Designing a nanobody against an Aquitalea DUF4936 protein

A protein surface that mixes charged, polar and hydrophobic groups poses a chemical problem: a binder must cover the oily patches while giving new partners to the polar groups it strips of water. Here that surface belonged to a DUF4936 domain-containing protein from Aquitalea, possibly a single domain of it, and the binder was a 112-residue nanobody. All structures were modelled, and each mutation's effect was judged from the predicted interface, with nothing measured.

Target sequence: MISDFALLQSLQTIEESQPMSCELYVYYKICPEQAPLLLPRLRQMQAGLSAHGVQASLLCRQDEAQQDGLHTWMEVYRQVSDARMFTRQLQQALCDCGLDQVLTARHAEWFVPVAGEERQSRRRE

Starting nanobody: EVQLVESGGGLVQAGGSLRLSCVASGITVSKHFLAWYRQPPGNERDWVATIVKGQTYYADSVKGRFTVSRDNAKNTLYLQMNSLEPEDTATYYCWDAQTRIWGQGTLVTVSS

The predicted pose of the binder on its target:
Amino acid sequence: MISDFALLQSLQTIEESQPMSCELYVYYKICPEQAPLLLPRLRQMQAGLSAHGVQASLLCRQDEAQQDGLHTWMEVYRQVSDARMFTRQLQQALCDCGLDQVLTARHAEWFVPVAGEERQSRRRE
Amino acid sequence: EVQLVESGGGLVQAGGSLRLSCVASGITVSKHFLAWYRQPPGNERDWVATIVKGQTYYADSVKGRFTVSRDNAKNTLYLQMNSLEPEDTATYYCWDAQTRIWGQGTLVTVSS
Repeated sequence: MISDFALLQSLQTIEESQPMSCELYVYYKICPEQAPLLLPRLRQMQAGLSAHGVQASLLCRQDEAQQDGLHTWMEVYRQVSDARMFTRQLQQALCDCGLDQVLTARHAEWFVPVAGEERQSRRRE
Repeated sequence: EVQLVESGGGLVQAGGSLRLSCVASGITVSKHFLAWYRQPPGNERDWVATIVKGQTYYADSVKGRFTVSRDNAKNTLYLQMNSLEPEDTATYYCWDAQTRIWGQGTLVTVSS
């Protein structure tokens, strides 16, 4: 079972809109004990993905631990020009570093510029 | 039921070696993201080492001295500890990142 099934489903809706620059937001819950296992691998994974002009960052929710002591982390990928290619690259990178085995409940959402704003962001990118 | 049982702790002199075992049931160690943690007396649990997909990772304080490995046939995770220092004194725990289940721990005491 592919842990990024929601990511594949969101791609189907993006294909019809056809904007050239997309953003991907991936979030999940982690417990504090997972952080030293996950953080260096996530940073290494994101560094490798950034080689193709994608801007990656890793965020956490500002508030402290929620119910059950879990924290919310968010991967952000900006300036994605080919969402299908990036989805495959992200899945391969997760498998290569073993994160697919522990981050099984990843929630993924694709965003595109609101119509009309696309030209302005292209100019400054 | 997922269960992790550590063993092999004990008293050892500084400079000595010790091998810890973690026998797993209810999971397959080759398919899981497994780690060793330790809790020094009166302190928080600290990460020690991780093994996933045959790759190993270590905290800076143990690099070069500790080796994590597994035996898939025995469904067991190991921690080989060499050149032990008094600062390595702690209860050592095995942990499965997927199920978030801890073992009960095994005490390692390193004397001067």

Residues were numbered sequentially along each chain, without an antibody numbering scheme. Each step mutated the parent, meaning the best design so far. The first parent could not be placed on the target with confidence.

Step 1. Together, p.Lys31Asn in CDR1 and p.Gln98Asp in CDR3 were predicted to be damaging. They made the binder more negative, but neither parent nor variant had a reliable binding mode, so no contact explained the result. Both were discarded.

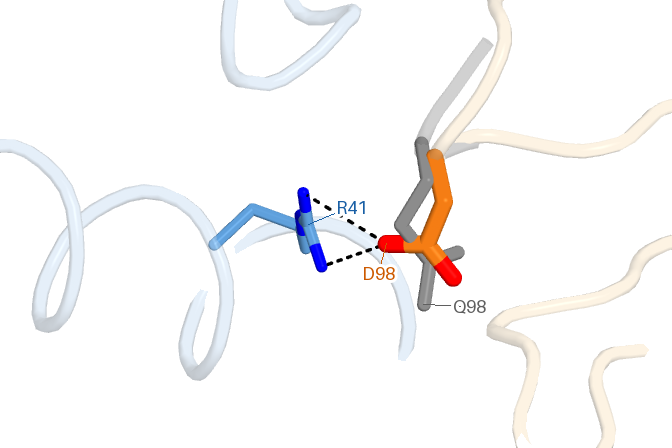
The p.Gln98Asp mutation with target Arg41, the old binder overlaid on the new pose; in close-ups the old side chain is gray, the new one orange and target residues blue. Throughout, dashed lines are the polar contacts of just the one model drawn; the description keeps to bonds found in a majority of the models.

Step 2. With p.Phe33Leu in CDR1, predicted binding was reduced. A smaller aliphatic group replaced the aromatic ring, and the binder's position remained uncertain. Phenylalanine was kept.

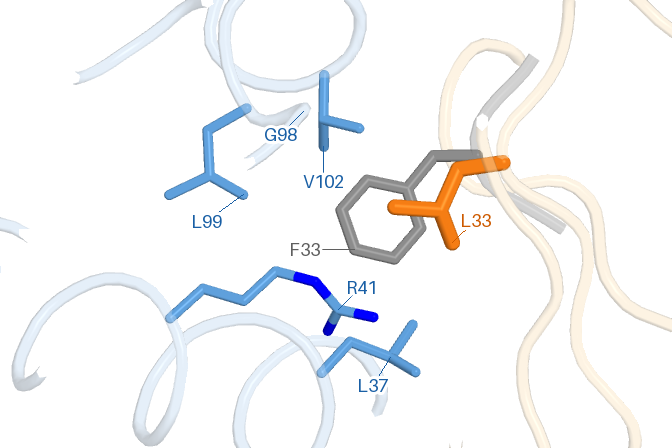
The p.Phe33Leu mutation with target Leu37, Arg41, Gly98, Leu99 and Val102.

Step 3. At the same position, p.Phe33Pro was predicted to be damaging. Proline restricts the backbone and removes its amide hydrogen, though without a dependable complex neither effect could be blamed. The parent stood.

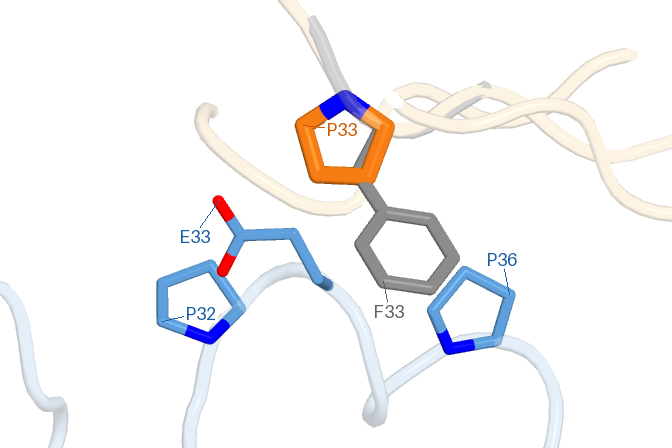
The p.Phe33Pro mutation with target Pro32, Glu33 and Pro36, the old binder overlaid on the new pose.

Step 4. The CDR2 mutation p.Lys53Phe reduced predicted binding. Trading a flexible cation for a hydrophobic ring left the docking unresolved, and lysine stayed.

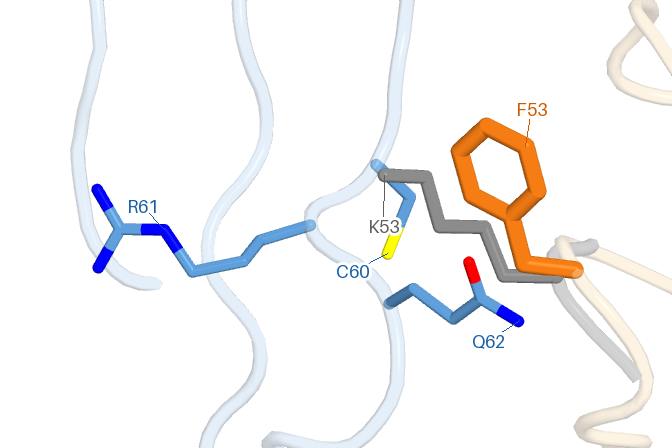
The p.Lys53Phe mutation with target Cys60, Arg61 and Gln62, the old binder overlaid on the new pose.

Step 5. In CDR3, p.Arg100Gln was predicted to be damaging. It removed a positive charge while keeping a polar tip, but yielded no trustworthy contacts to interpret and was dropped.

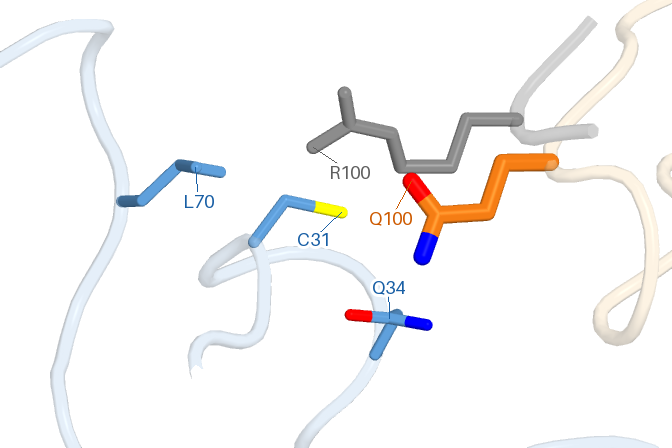
The p.Arg100Gln mutation with target Cys31, Gln34 and Leu70.

Step 6. Combining p.Ala35Glu in CDR1 with p.Lys53Ser in CDR2 reduced predicted binding. The binder gained an acid and lost a base, still without finding a definite site. Neither mutation was retained.

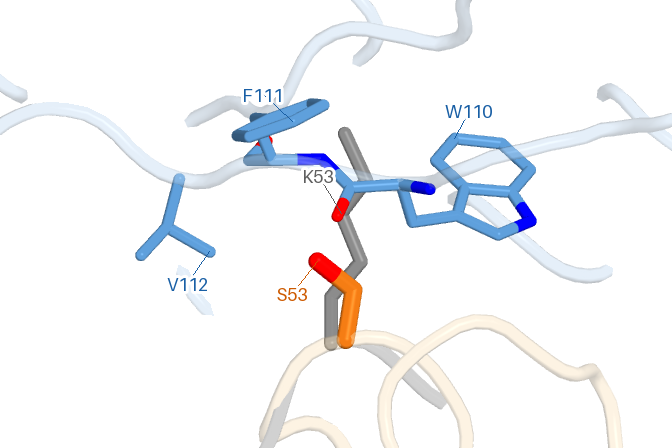
The p.Lys53Ser mutation with target Trp110, Phe111 and Val112, the old binder overlaid on the new pose.

Step 7. The pair p.Ala35Ile in CDR1 and p.Thr50Arg in CDR2 was predicted to be damaging. Both enlarged small side chains, but the model was too uncertain to show whether crowding mattered. The parent was unchanged.

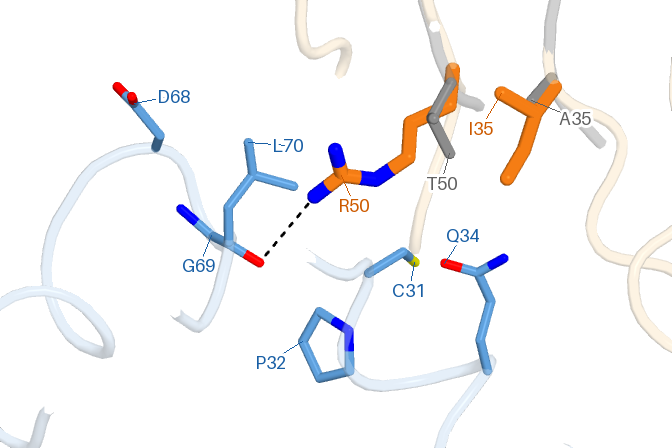
The p.Thr50Arg and p.Ala35Ile mutations with target Cys31, Pro32, Gln34, Asp68, Gly69 and Leu70, the old binder overlaid on the new pose.

Step 8. For p.Val52Ile in CDR2 with p.Gln98Asn in CDR3, predicted binding was reduced. These conservative changes added and removed a methylene group, respectively. No credible interface emerged to explain the loss, and both were set aside.

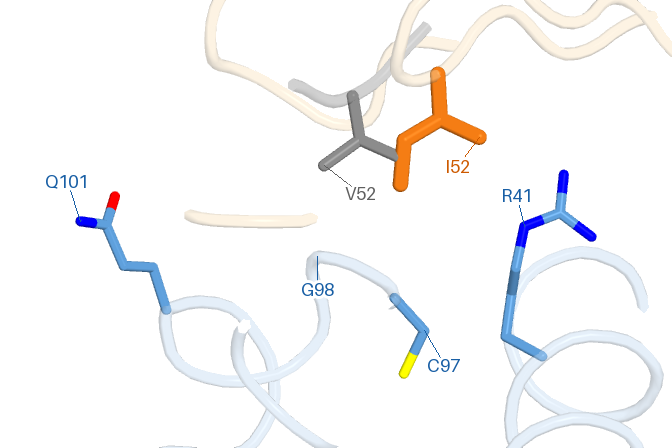
The p.Val52Ile mutation with target Arg41, Cys97, Gly98 and Gln101.

Step 9. The CDR2 mutation p.Tyr57Asp was predicted to be strongly advantageous. Where the tyrosine design had no settled orientation, this one docked convincingly, with binder Asp57 resting against target Pro40 and forming a salt bridge with target Arg41. A compact carboxylate complements arginine's positive guanidinium group, and this pairing probably helped fix the binder in place. The variant became the parent.

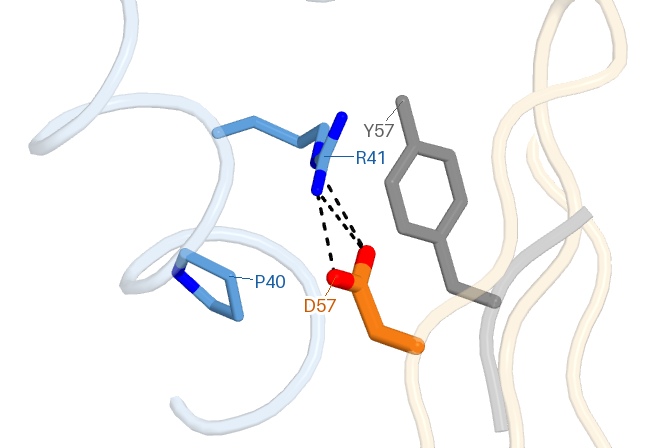
The p.Tyr57Asp mutation with target Pro40 and Arg41.

Step 10. Nearby in CDR2, p.Gln55Asn improved predicted binding. Like the glutamine before it, binder Asn55 lay against target Arg41, hydrogen-bonded to it, and also bonded to the backbone of target Asp96. These unchanged contacts did not explain the gain, although a shorter amide may have made them at less cost in flexibility. Asn55 was carried forward alongside Asp57.

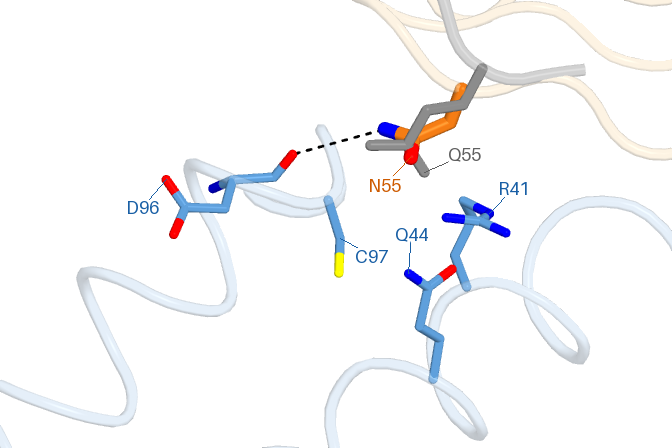
The p.Gln55Asn mutation with target Arg41, Gln44, Asp96 and Cys97.

Step 11. Introducing p.Asp57Val in CDR2 with p.Gln98Tyr in CDR3 greatly reduced predicted binding. In the parent, binder Asp57 had paired with target Arg41, while binder Gln98 had contacted target Gln101 and Val102 and hydrogen-bonded to the Gln101 backbone. The variant lost its defined placement altogether. Valine cannot form a salt bridge, a plausible cause, but the bulky tyrosine could also have contributed. Both were rejected.

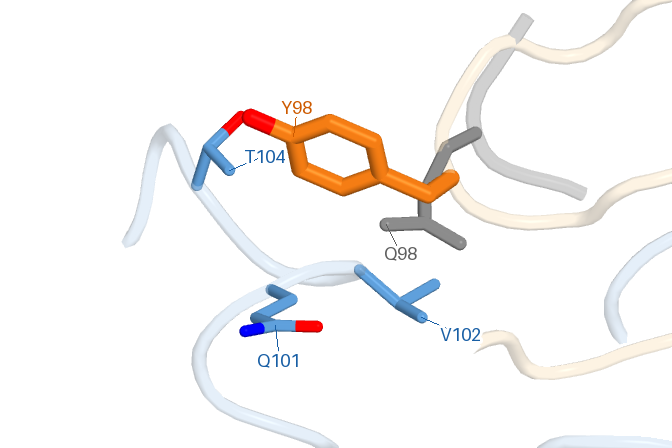
The p.Gln98Tyr mutation with target Gln101, Val102 and Thr104.

Step 12. The CDR2 pair p.Asn55Asp and p.Asp57Ser was predicted to be severely damaging. Binder Asp55 took over the salt bridge to target Arg41 but lacked asparagine's hydrogen bond to the target Asp96 backbone, while binder Ser57 only grazed Arg41 and no longer reached target Pro40. Binder Val52 also lost contact with target Gly98, and binder Lys53 its salt bridge to target Asp100. An acid near the arginine was apparently not enough: its position, the neighboring amide or both seemed to matter. The parent was retained.

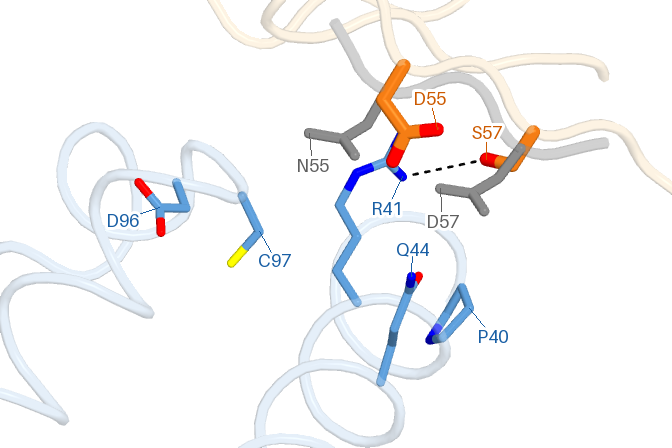
The p.Asn55Asp and p.Asp57Ser mutations with target Pro40, Arg41, Gln44, Asp96 and Cys97.

Step 13. With p.His32Gln in CDR1 and p.Trp95Tyr in CDR3, predicted binding was improved. Binder residue 32 only brushed target Gln101 in either form. Binder Trp95 had lain across target Cys31, Glu33, Gln34 and Leu37; the smaller tyrosine kept Gln34 and Leu37 and added a hydrogen bond to Gln34. The backbone of binder Lys31 gained a hydrogen bond to target Gln101, whereas binder Gln98 lost its bond to that residue's backbone, and binder Ala35 and Thr50 parted from target Leu37. A ring with a polar tip plausibly suited this mixed patch, but neither mutation was tested alone. Both entered the parent.

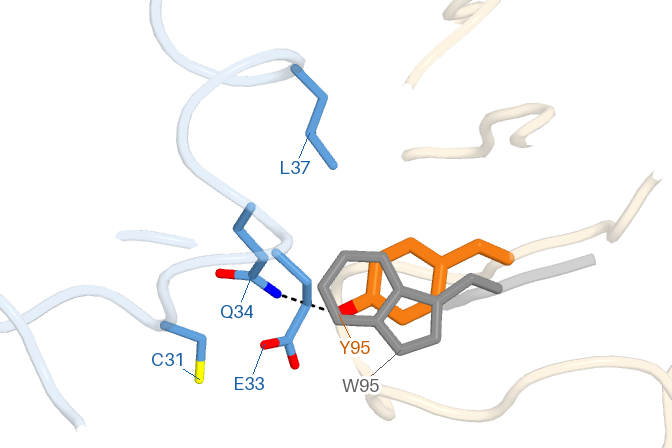
The p.Trp95Tyr mutation with target Cys31, Glu33, Gln34 and Leu37.

Step 14. In CDR3, p.Tyr95Asp sharply reduced predicted binding. Aspartate made no lasting contact where tyrosine had met target Gln34 and Leu37. Binder Lys53 lost target Gly98 and Asp100, and binder Asn55 lost its hydrogen bond to target Arg41. A new backbone hydrogen bond from binder Phe33 to target Gln101 and a salt bridge from binder Arg45 to target Glu33 did not compensate. A short acid was probably ill suited to a patch bearing leucine and glutamate, and tyrosine stayed.

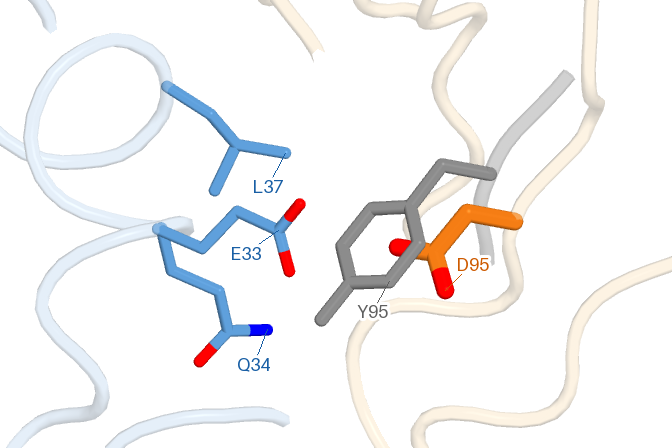
The p.Tyr95Asp mutation with target Glu33, Gln34 and Leu37.

Step 15. The CDR2 mutation p.Asp57Glu was predicted to be damaging. Glutamate preserved the contact with target Pro40 and the salt bridge to target Arg41, and binder Val52 now touched Arg41 too. However, binder Asn55 lost its hydrogen bond to that arginine, binder Lys53 its salt bridge to target Asp100, and binder Lys31 its backbone bond to target Gln101. The extra methylene may have shifted the binder enough to disturb these neighbors. Aspartate was kept.

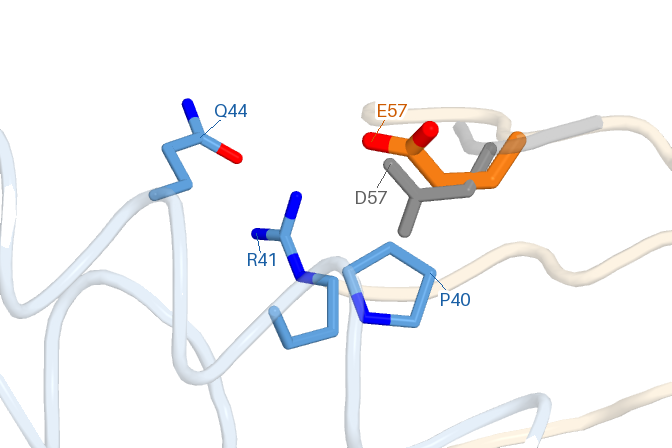
The p.Asp57Glu mutation with target Pro40, Arg41 and Gln44.

Step 16. Predicted binding was reduced by p.Tyr95Ala in CDR3. Alanine kept none of tyrosine's contacts with target Gln34 and Leu37, and the salt bridge between binder Lys53 and target Asp100 disappeared. The loss was milder than with aspartate, suggesting that removing the ring was costly and that placing a negative charge there cost more. The mutation was discarded.

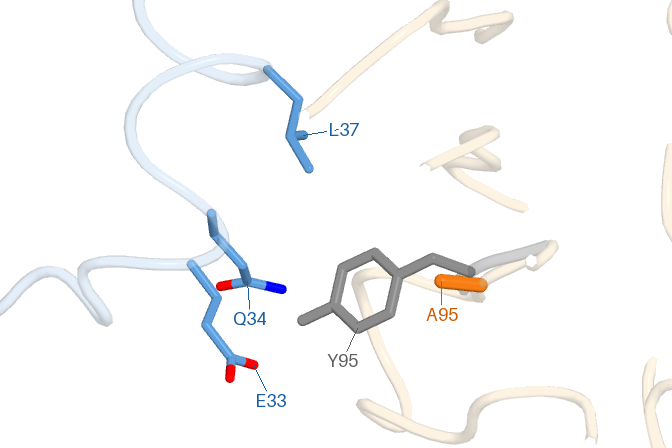
The p.Tyr95Ala mutation with target Glu33, Gln34 and Leu37.

The best design was therefore the product of step 13, carrying p.His32Gln, p.Gln55Asn, p.Tyr57Asp and p.Trp95Tyr. Its modelled interface was confident, and its predicted binding was far better than that of the start.

Final nanobody: EVQLVESGGGLVQAGGSLRLSCVASGITVSKQFLAWYRQPPGNERDWVATIVKGNTDYADSVKGRFTVSRDNAKNTLYLQMNSLEPEDTATYYCYDAQTRIWGQGTLVTVSS

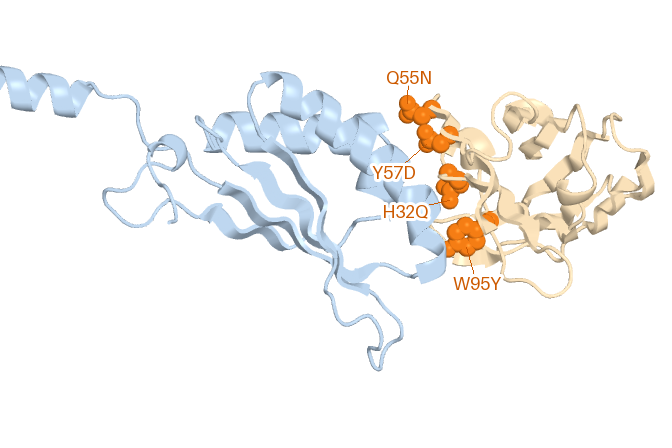
The whole final complex, with the target pale blue, the binder pale orange and side chains that differ from the start as orange spheres.

On this largely helical site, the predictions favored a closely fitted polar cluster around target Arg41: a short acid at binder position 57, a short neutral amide at 55, and, beside them, binder Lys53 pairing with target Asp100. At binder position 95 they favored an aromatic ring able to hydrogen-bond, covering target Leu37 while engaging Gln34.

Other modelled contacts supported these, though their side chains were never varied singly in a well-defined complex. Binder Phe33 covered target Leu37, Arg41, Gly98 and Val102, and framework Trp47 covered target Pro36, Leu37 and Pro40. Binder Tyr37 hydrogen-bonded to the backbone of target Glu33, and binder Gln98 to target Gln101.

The predictions disfavored lengthening the acid at binder position 57, moving it to 55, or combining its loss with a bulky ring at 98, as well as alanine or, especially, aspartate at 95. Overall, they favored a precisely placed negative charge at the target's arginine, with aromatic cover over the adjoining hydrophobic patch.